Interviewer: The target is 5-hydroxyisourate hydrolase from Agaricomycetes: MSRSPITCHILDSSLGKPAAGVQVRLQECKPSTTNVDVWESLAEGETDSDGRCTNLLPVSTSLRAGGLYKMVFKVKPYFEQSDRKCFYPWVEIPFEVVNAEEHYHIPLLISPYSYTTYRGS

The starting nanobody is: QLQLVESGGGLVQPGGSLRLSCEASGSIVSDYLMAWYRQAPGKQRELVAWIRYDGDTKYADSVKGRFTISRDNAKNTVYLQMNSLRPEDTAIYYCAAINIGIANGRFHWGKGTPVTVSS

This is the structural model for those sequences.
């Protein structure tokens, strides 16, 4: 079961359907000599008709054990395409990669004024 | 194949109560997020309440304090207790099941049970 090491899934919880066409960005926190975190983009993508992004990184990509990553979900344009206002300009979900050989799945349930995530697999 | 069957809908007067049930078959749903949605004529479907596998719940503002979602994992069933019903609660109520902890998660829907609140 080869799969990209980081995947995501976005569901529109207010309407009960996949959130298709959401722009996503994957970032990695890089070492810094300052008190300011430095985030660099590793990948960008767009959710498919099932609300998924499953190929952000090549399957062969090694994650950094102990590394900090985050997903950035551009949710506001998604809501605006259906004439819904959204409180959040975007949603960021940071996570730690403890075991670099694991697959990390980042689910997100969104509504215009609320979001929820779980640790996925 | 997971199937969801709702029951308990009907006609009720304002201020009355109904208890909806959603029985799942074909899969064990104890790990699923279970939810009730409703759709009134001419309106988009909206979330009413959900309950996570760990018992955490969320309610739409319009039903807080009046509706209670619960689950009985031994019976593979989720319930919606609806008290102090109002005409605005009139809708078809749908049970939904979502297992977002797996890569192939998606919404699974029941066929709905109608609820009418009128004098």
């Amino acid at each position: 079961m080869s799969r990209s090491p980081i995947t995501c899934h976005i569901l529109d919880s207010s309407l009960g359907k996949p959130a298709a066409g959401v722009q996503v960005r994957l970032q990695e926190c890089k070492p810094s000599t300052t008190n300011v975190d430095v985030w660099e983009s590793l990948a960008e993508g767009e959710t498919d008709s099932d609300g998924r992004c499953t190929n952000l990184l090549p399957v062969s990509t090694s994650l950094r054990a102990g590394g900090l990553y985050k997903m950035v979900f551009k949710v506001k344009p998604y809501f605006e395409q259906s004439d819904r206002k959204c409180f959040y300009p975007w949603v960021e979900i940071p996570f730690e990669v403890v075991n670099a050989e694991e697959h990390y799945h980042i689910p997100l349930l969104i509504s215009p004024y609320s979001y929820t995530t779980y640790r996925g697999s | 194949q997971l199937q969801l069957v709702e029951s308990g809908g009907g006609l009720v007067q304002p201020g009355g109560s109904l208890r909806l049930s959603c029985e799942a078959s074909g899969s064990i749903v104890s790990d699923y997020l279970m939810a009730w949605y409703r759709q009134a004529p001419g309106k988009q479907r909206e979330l009413v309440a959900w309950i996570r596998y760990d018992g955490d719940t969320k309610y739409a503002d319009s039903v807080k304090g009046r509706f209670t979602i619960s689950r009985d994992n031994a019976k593979n069933t989720v319930y919606l207790q609806m008290n102090s019903l109002r005409p605005e609660d009139t809708a078809i109520y749908y049970c939904a099941a979502i297992n977002i902890g797996i890569a192939n998660g998606r919404f699974h829907w029941g066929k709905g049970t109608p609820v009418t609140v009128s004098s």

Designer: All structures and binding outcomes here come from computed models of the interface, not from measurements.

Interviewer: Numbering each chain sequentially, the binder's CDR3 residue Phe107 rests against target Leu11, Gly16 and Lys17. What does F107T do?

Designer: Predicted binding is about the same, so the start remains the running best. Threonine only grazes target Leu11, while binder Trp50 gains contact with target Ser13. The ring appears dispensable in this setting.

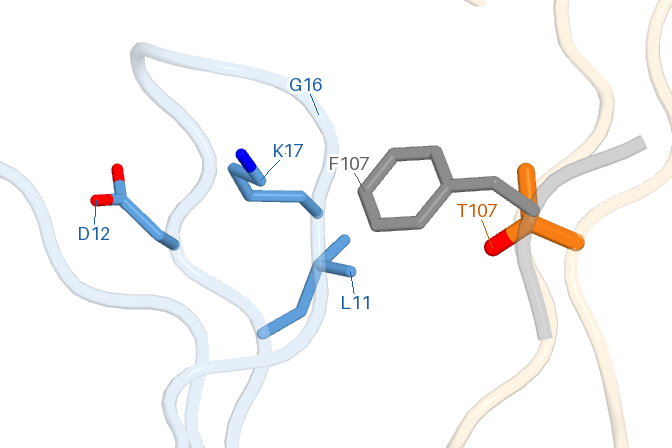
F107T is shown near target Leu11, Gly16 and Lys17, with the old side chain gray, the new one orange and target residues blue. Dashes in these pictures mark polar contacts in a single prediction; only those that persist from model to model count as bonds in the text.

Interviewer: Lys58 in CDR2 hydrogen-bonds to target Ser114. What about K58N?

Designer: It is predicted to make little difference and is not kept. Asparagine has no lasting target contact, suggesting that the bond contributes little.

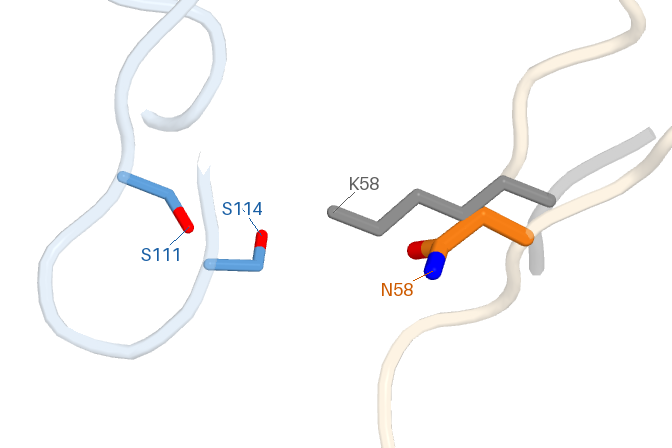
K58N is shown with target Ser111 and Ser114.

Interviewer: Gly101 in CDR3 shares a backbone hydrogen bond with target Ser121. How does G101R fare?

Designer: Modelled binding holds level, and glycine stays. Arginine lies against target Tyr118 but loses the backbone bond, possibly an even trade. Binder Ala103 also meets target His105.

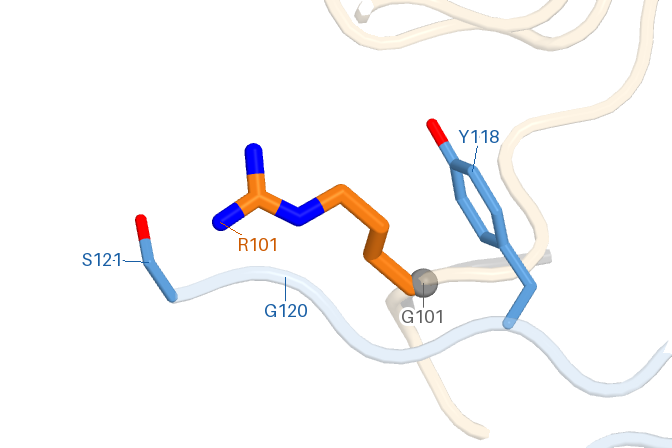
G101R is shown with target Tyr118, Gly120 and Ser121.

Interviewer: Ile100 in CDR3 nestles among target Leu11, Pro107, Leu109 and Tyr118. And I100W?

Designer: No real change is predicted, so isoleucine stays. Tryptophan keeps target Pro107 and Tyr118 and exchanges the leucines for Thr116 and Thr117, apparently shifting the packing without adding to it.

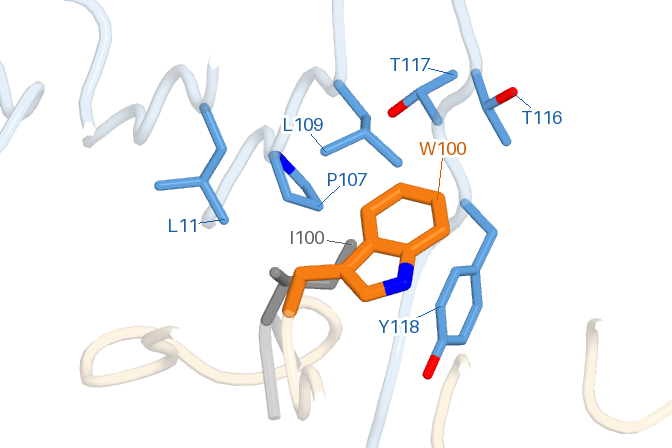
I100W appears among target Leu11, Pro107, Leu109, Thr116, Thr117 and Tyr118.

Interviewer: Back at binder Lys58 and its bond to target Ser114, what does K58T do?

Designer: It is expected to leave binding as it is, and is dropped. Threonine makes no stable contact, while binder Tyr53 reaches target Tyr118. Again, the bond looks optional.

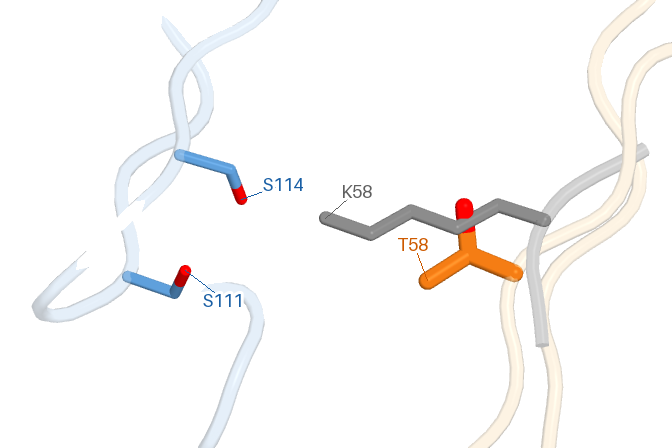
K58T is shown with target Ser111 and Ser114.

Interviewer: What if I100M puts a flexible chain where binder Ile100 meets target Leu11, Pro107, Leu109 and Tyr118?

Designer: The mutant is predicted to bind much like the running best, which stands. Methionine swaps target Leu11 for Leu108 and adds a backbone hydrogen bond to Tyr118. Binder Tyr53 and Ala103 pick up target Tyr118 and His105, respectively. This patch seems to accept several hydrophobic shapes.

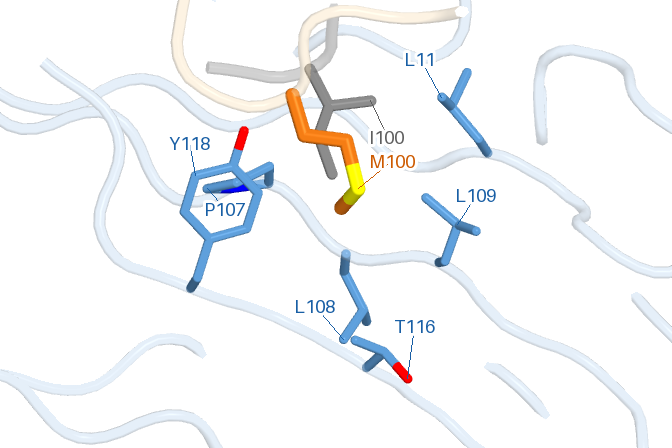
I100M appears among target Leu11, Pro107, Leu108, Leu109 and Tyr118.

Interviewer: Ala103 in CDR3 hydrogen-bonds through its backbone to target Arg52. What happens with A103E?

Designer: It is predicted to improve binding and becomes the running best. Glutamate keeps that bond, forms a salt bridge with target Arg3, hydrogen-bonds to target His103 and lies against target Thr7 and His105. Binder Tyr53 also meets target Tyr118. A negative charge probably suits this polar, arginine-flanked patch.

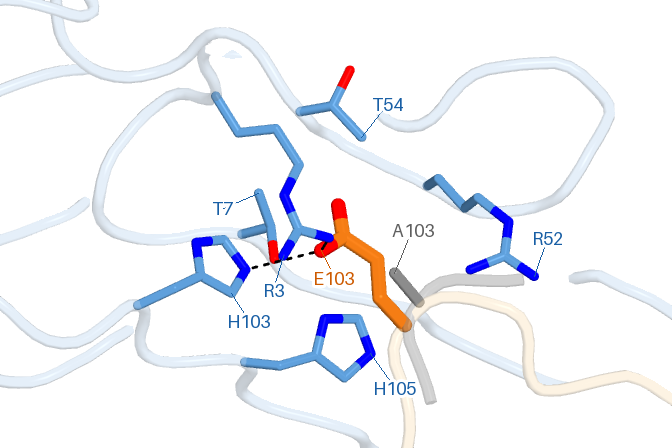
A103E appears among target Arg3, Thr7, Arg52, His103 and His105.

Interviewer: The backbone of Gly105 in CDR3 also bonds to target Arg52. How about G105F?

Designer: Computed binding hardly moves, so glycine remains. Phenylalanine covers target His9, Leu11 and Pro107, but the backbone bond goes and binder Ile100 loses target Leu11. Gains and losses may cancel.

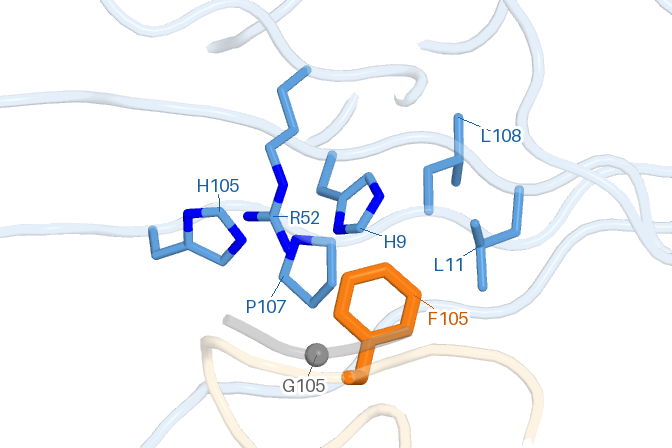
G105F is shown with target His9, Leu11, Arg52 and Pro107.

Interviewer: The binder's own Arg52, in CDR2, just brushes target Tyr118. What does R52L do?

Designer: This mutation is predicted to improve binding, and joins A103E in the running best. Binder Leu52 and Leu33 both settle against target Tyr118. Binder Trp50 gains target Ser13, while binder Ile100 loses target Leu11. Replacing a long, charged chain plausibly lets nonpolar groups gather around the tyrosine ring.

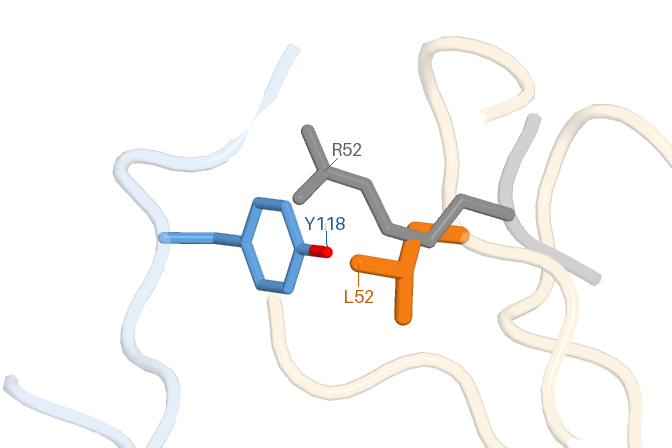
R52L is shown beside target Tyr118.

Interviewer: Ile98 in CDR3 sits against target Leu11. What follows from I98K?

Designer: It is predicted to impair binding severely and is discarded. The mutant cannot be placed reliably on the target, so its contacts are unknown. Burying a charge against leucine is a likely cost.

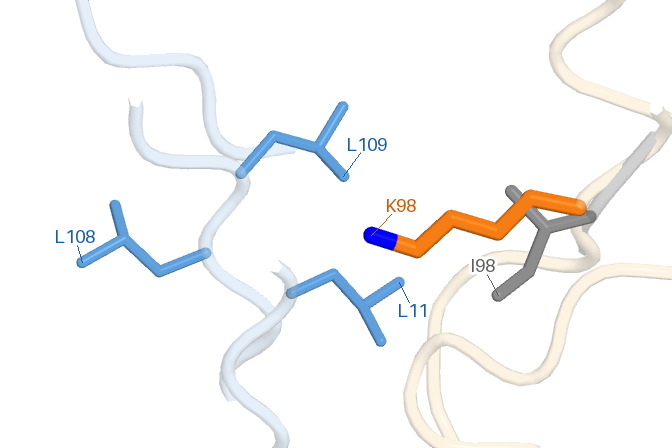
I98K is overlaid on the earlier design's pose, near target Leu11, Leu108 and Leu109.

Interviewer: Binder Gly101 now only skims target Gly120. And G101L?

Designer: Leucine is predicted to improve binding greatly, and is carried forward. It contacts target Tyr118 and makes the backbone bond to target Ser121, although binder Leu52 leaves the tyrosine. Having both packing and bond may be what counts, since arginine, in an earlier background, supplies only the packing.

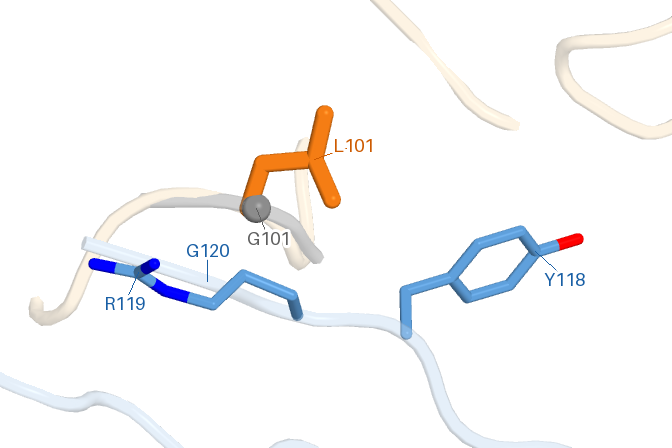
G101L is shown with target Tyr118, Arg119 and Gly120.

Interviewer: Arg106 in CDR3 has a glancing contact with target Arg52. What about R106N?

Designer: Predicted binding is essentially unchanged, and arginine stays. Asparagine hydrogen-bonds to target Arg52, perhaps merely replacing a bond to water.

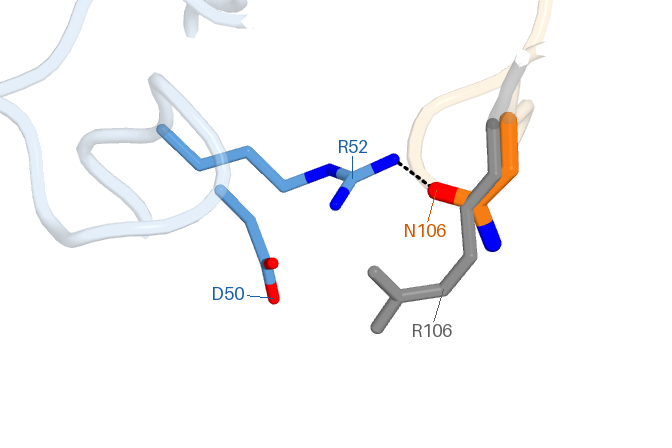
R106N is shown with target Asp50 and Arg52.

Interviewer: F107W enlarges the binder ring lying on target Leu11, Gly16 and Lys17. How does that go?

Designer: It is predicted to impair binding, so phenylalanine stays. Tryptophan holds target Gly16 and Lys17 but loses Leu11. Threonine gives up most of that contact harmlessly in the starting design, so excess bulk may be the problem.

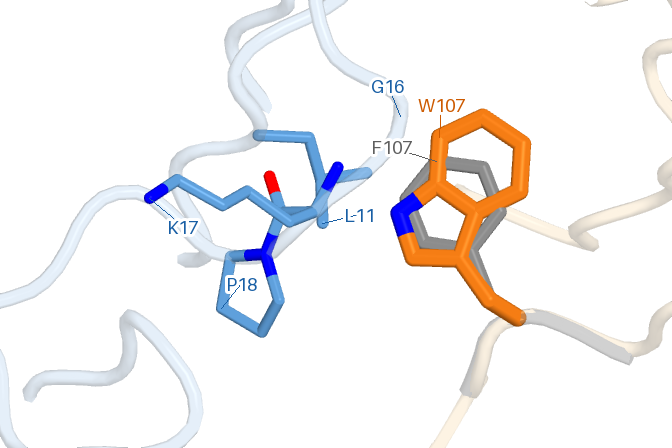
F107W appears beside target Leu11, Gly16, Lys17 and Pro18.

Interviewer: And R106P, where binder Arg106 hardly reaches target Arg52?

Designer: Proline is predicted to impair binding and is left out. It has no persistent target contact, and the framework contacts shift. Binder Tyr37 loses its bond to target Ser13 and, along with binder Gln44, its contact with target Leu15. Tyr37 instead bonds to the backbone of target Gly16, while binder Leu47 meets target Leu15 and Gly16. Proline's rigidity may alter how the nanobody sits.

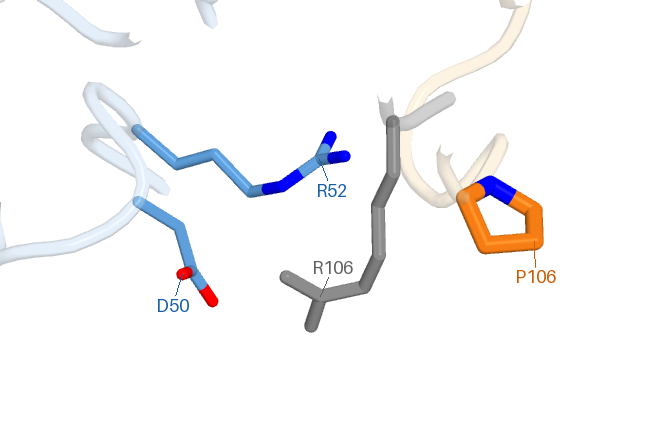
R106P is shown with target Asp50 and Arg52.

Interviewer: Binder Gly105 still has its backbone bond to target Arg52. What does G105Q do?

Designer: The mutation is predicted to impair binding and is not adopted. Glutamine keeps the bond, but binder Glu103 loses its own to target Arg52 while gaining hydrogen bonds to target Thr7 and His103. With phenylalanine tolerated earlier, neither size nor contacts clearly explain this.

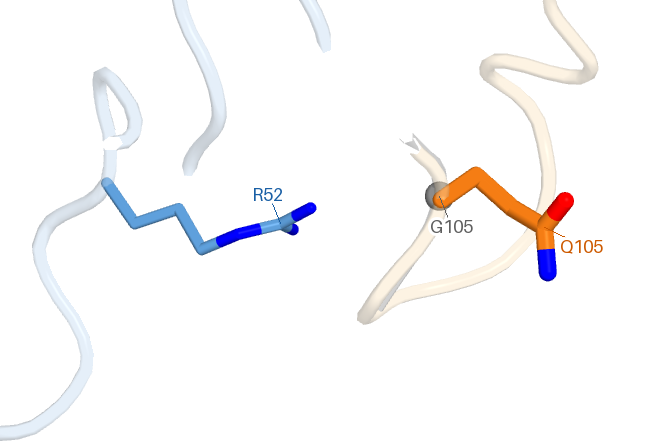
G105Q is shown beside target Arg52.

Interviewer: Binder Leu101 touches target Tyr118 and bonds to target Ser121. What about L101A?

Designer: Shortening it is predicted to impair binding, so leucine stays. Alanine retains the backbone bond but loses the tyrosine, which suggests that leucine's side chain contributes beyond that bond.

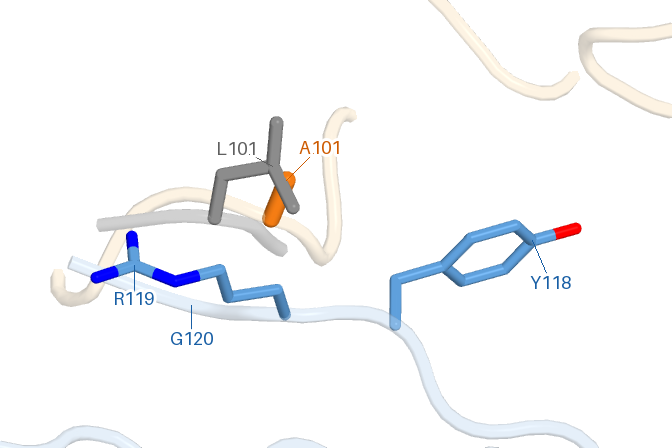
L101A is shown with target Tyr118, Arg119 and Gly120.

Interviewer: Tyr53 in CDR2 also leans on target Tyr118. How does Y53V fare?

Designer: It is predicted to impair binding and is set aside. Valine scarcely reaches the ring. Binder Leu101 trades its bond to target Ser121 for contact with Arg119 and Gly120, and binder Tyr37 and Leu47 lose packing against target Leu15 and Ser14, respectively. The larger aromatic side chain may steady the whole arrangement.

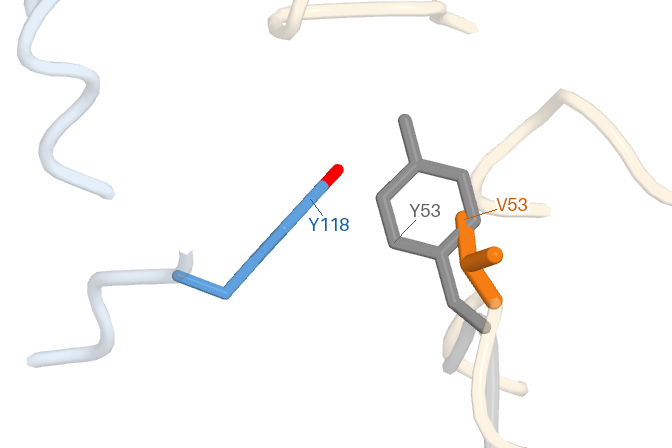
Y53V is shown beside target Tyr118.

Interviewer: Leu33 in CDR1 is another neighbor of target Tyr118. And L33K?

Designer: Lysine is predicted to impair binding sharply, so the running best stands. No dependable model of the complex emerges, but a charge probably fits poorly among the nonpolar groups around that ring.

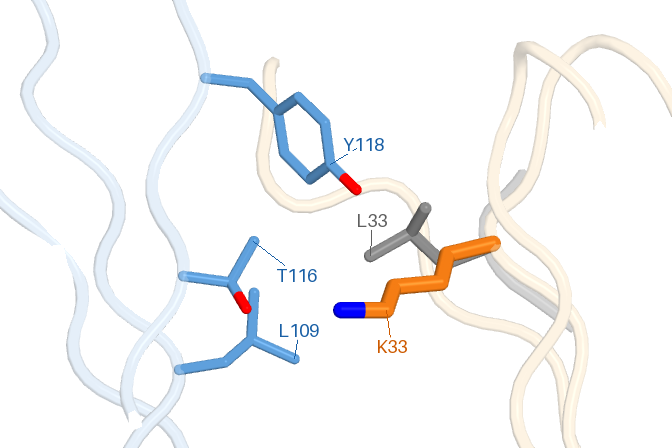
L33K is overlaid on the earlier design's pose, near target Leu109, Thr116 and Tyr118.

Interviewer: Binder Glu103 pairs with target Arg3, rests on target Thr7 and His105, and bonds through its backbone to target Arg52. What does E103D do?

Designer: It is predicted to impair binding heavily, and glutamate stays. Aspartate keeps the salt bridge and backbone bond, but replaces the packing with hydrogen bonds to target Thr7, His103 and His105. Binder Leu101 gains target Gly120 and loses its bond to Ser121. The shorter acid may pull the loop out of place to reach its partners.

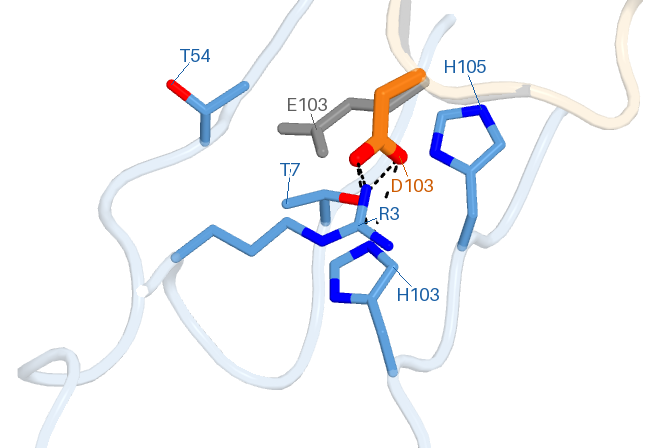
E103D appears among target Arg3, Thr7, His103 and His105.

Interviewer: Which design comes out best overall?

Designer: The one carrying R52L, G101L and A103E, which is predicted to bind far better than the start: QLQLVESGGGLVQPGGSLRLSCEASGSIVSDYLMAWYRQAPGKQRELVAWILYDGDTKYADSVKGRFTISRDNAKNTVYLQMNSLRPEDTAIYYCAAINILIENGRFHWGKGTPVTVSS

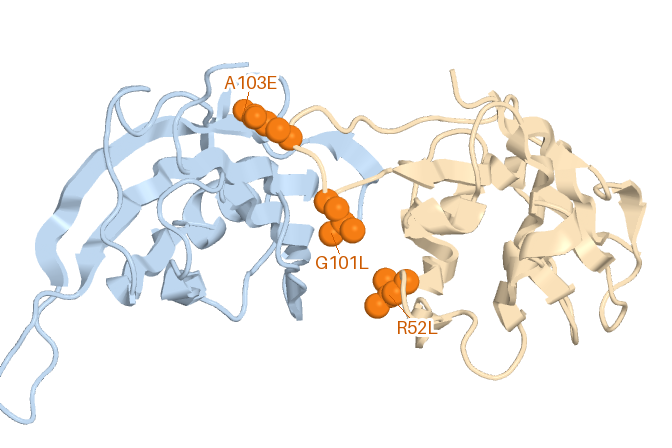
The final complex shows the target in pale blue and the binder in pale orange, with side chains that differ from the start as orange spheres.

Interviewer: What does this target want from a binder?

Designer: The predictions favor nonpolar or aromatic side chains around target Tyr118, supplied by binder Leu33, Tyr53, Ile100 and Leu101, with leucine preferred to arginine at binder position 52. They favor glutamate at binder position 103, apparently for its length as well as its charge, facing target Arg3, and hydrophobic Ile98 against target Leu11. The binder's framework residues Tyr37, Gln44, Arg45, Leu47 and Trp109 hold the target loop from Ser13 to Gly16, though no mutant tests them.

On the binder, position 58 looks permissive, and position 100 accepts other large hydrophobic residues. The predictions argue most strongly against lysine at 33 or 98 and aspartate at 103, and also against valine at 53, alanine at 101, glutamine at 105, proline at 106 and tryptophan at 107.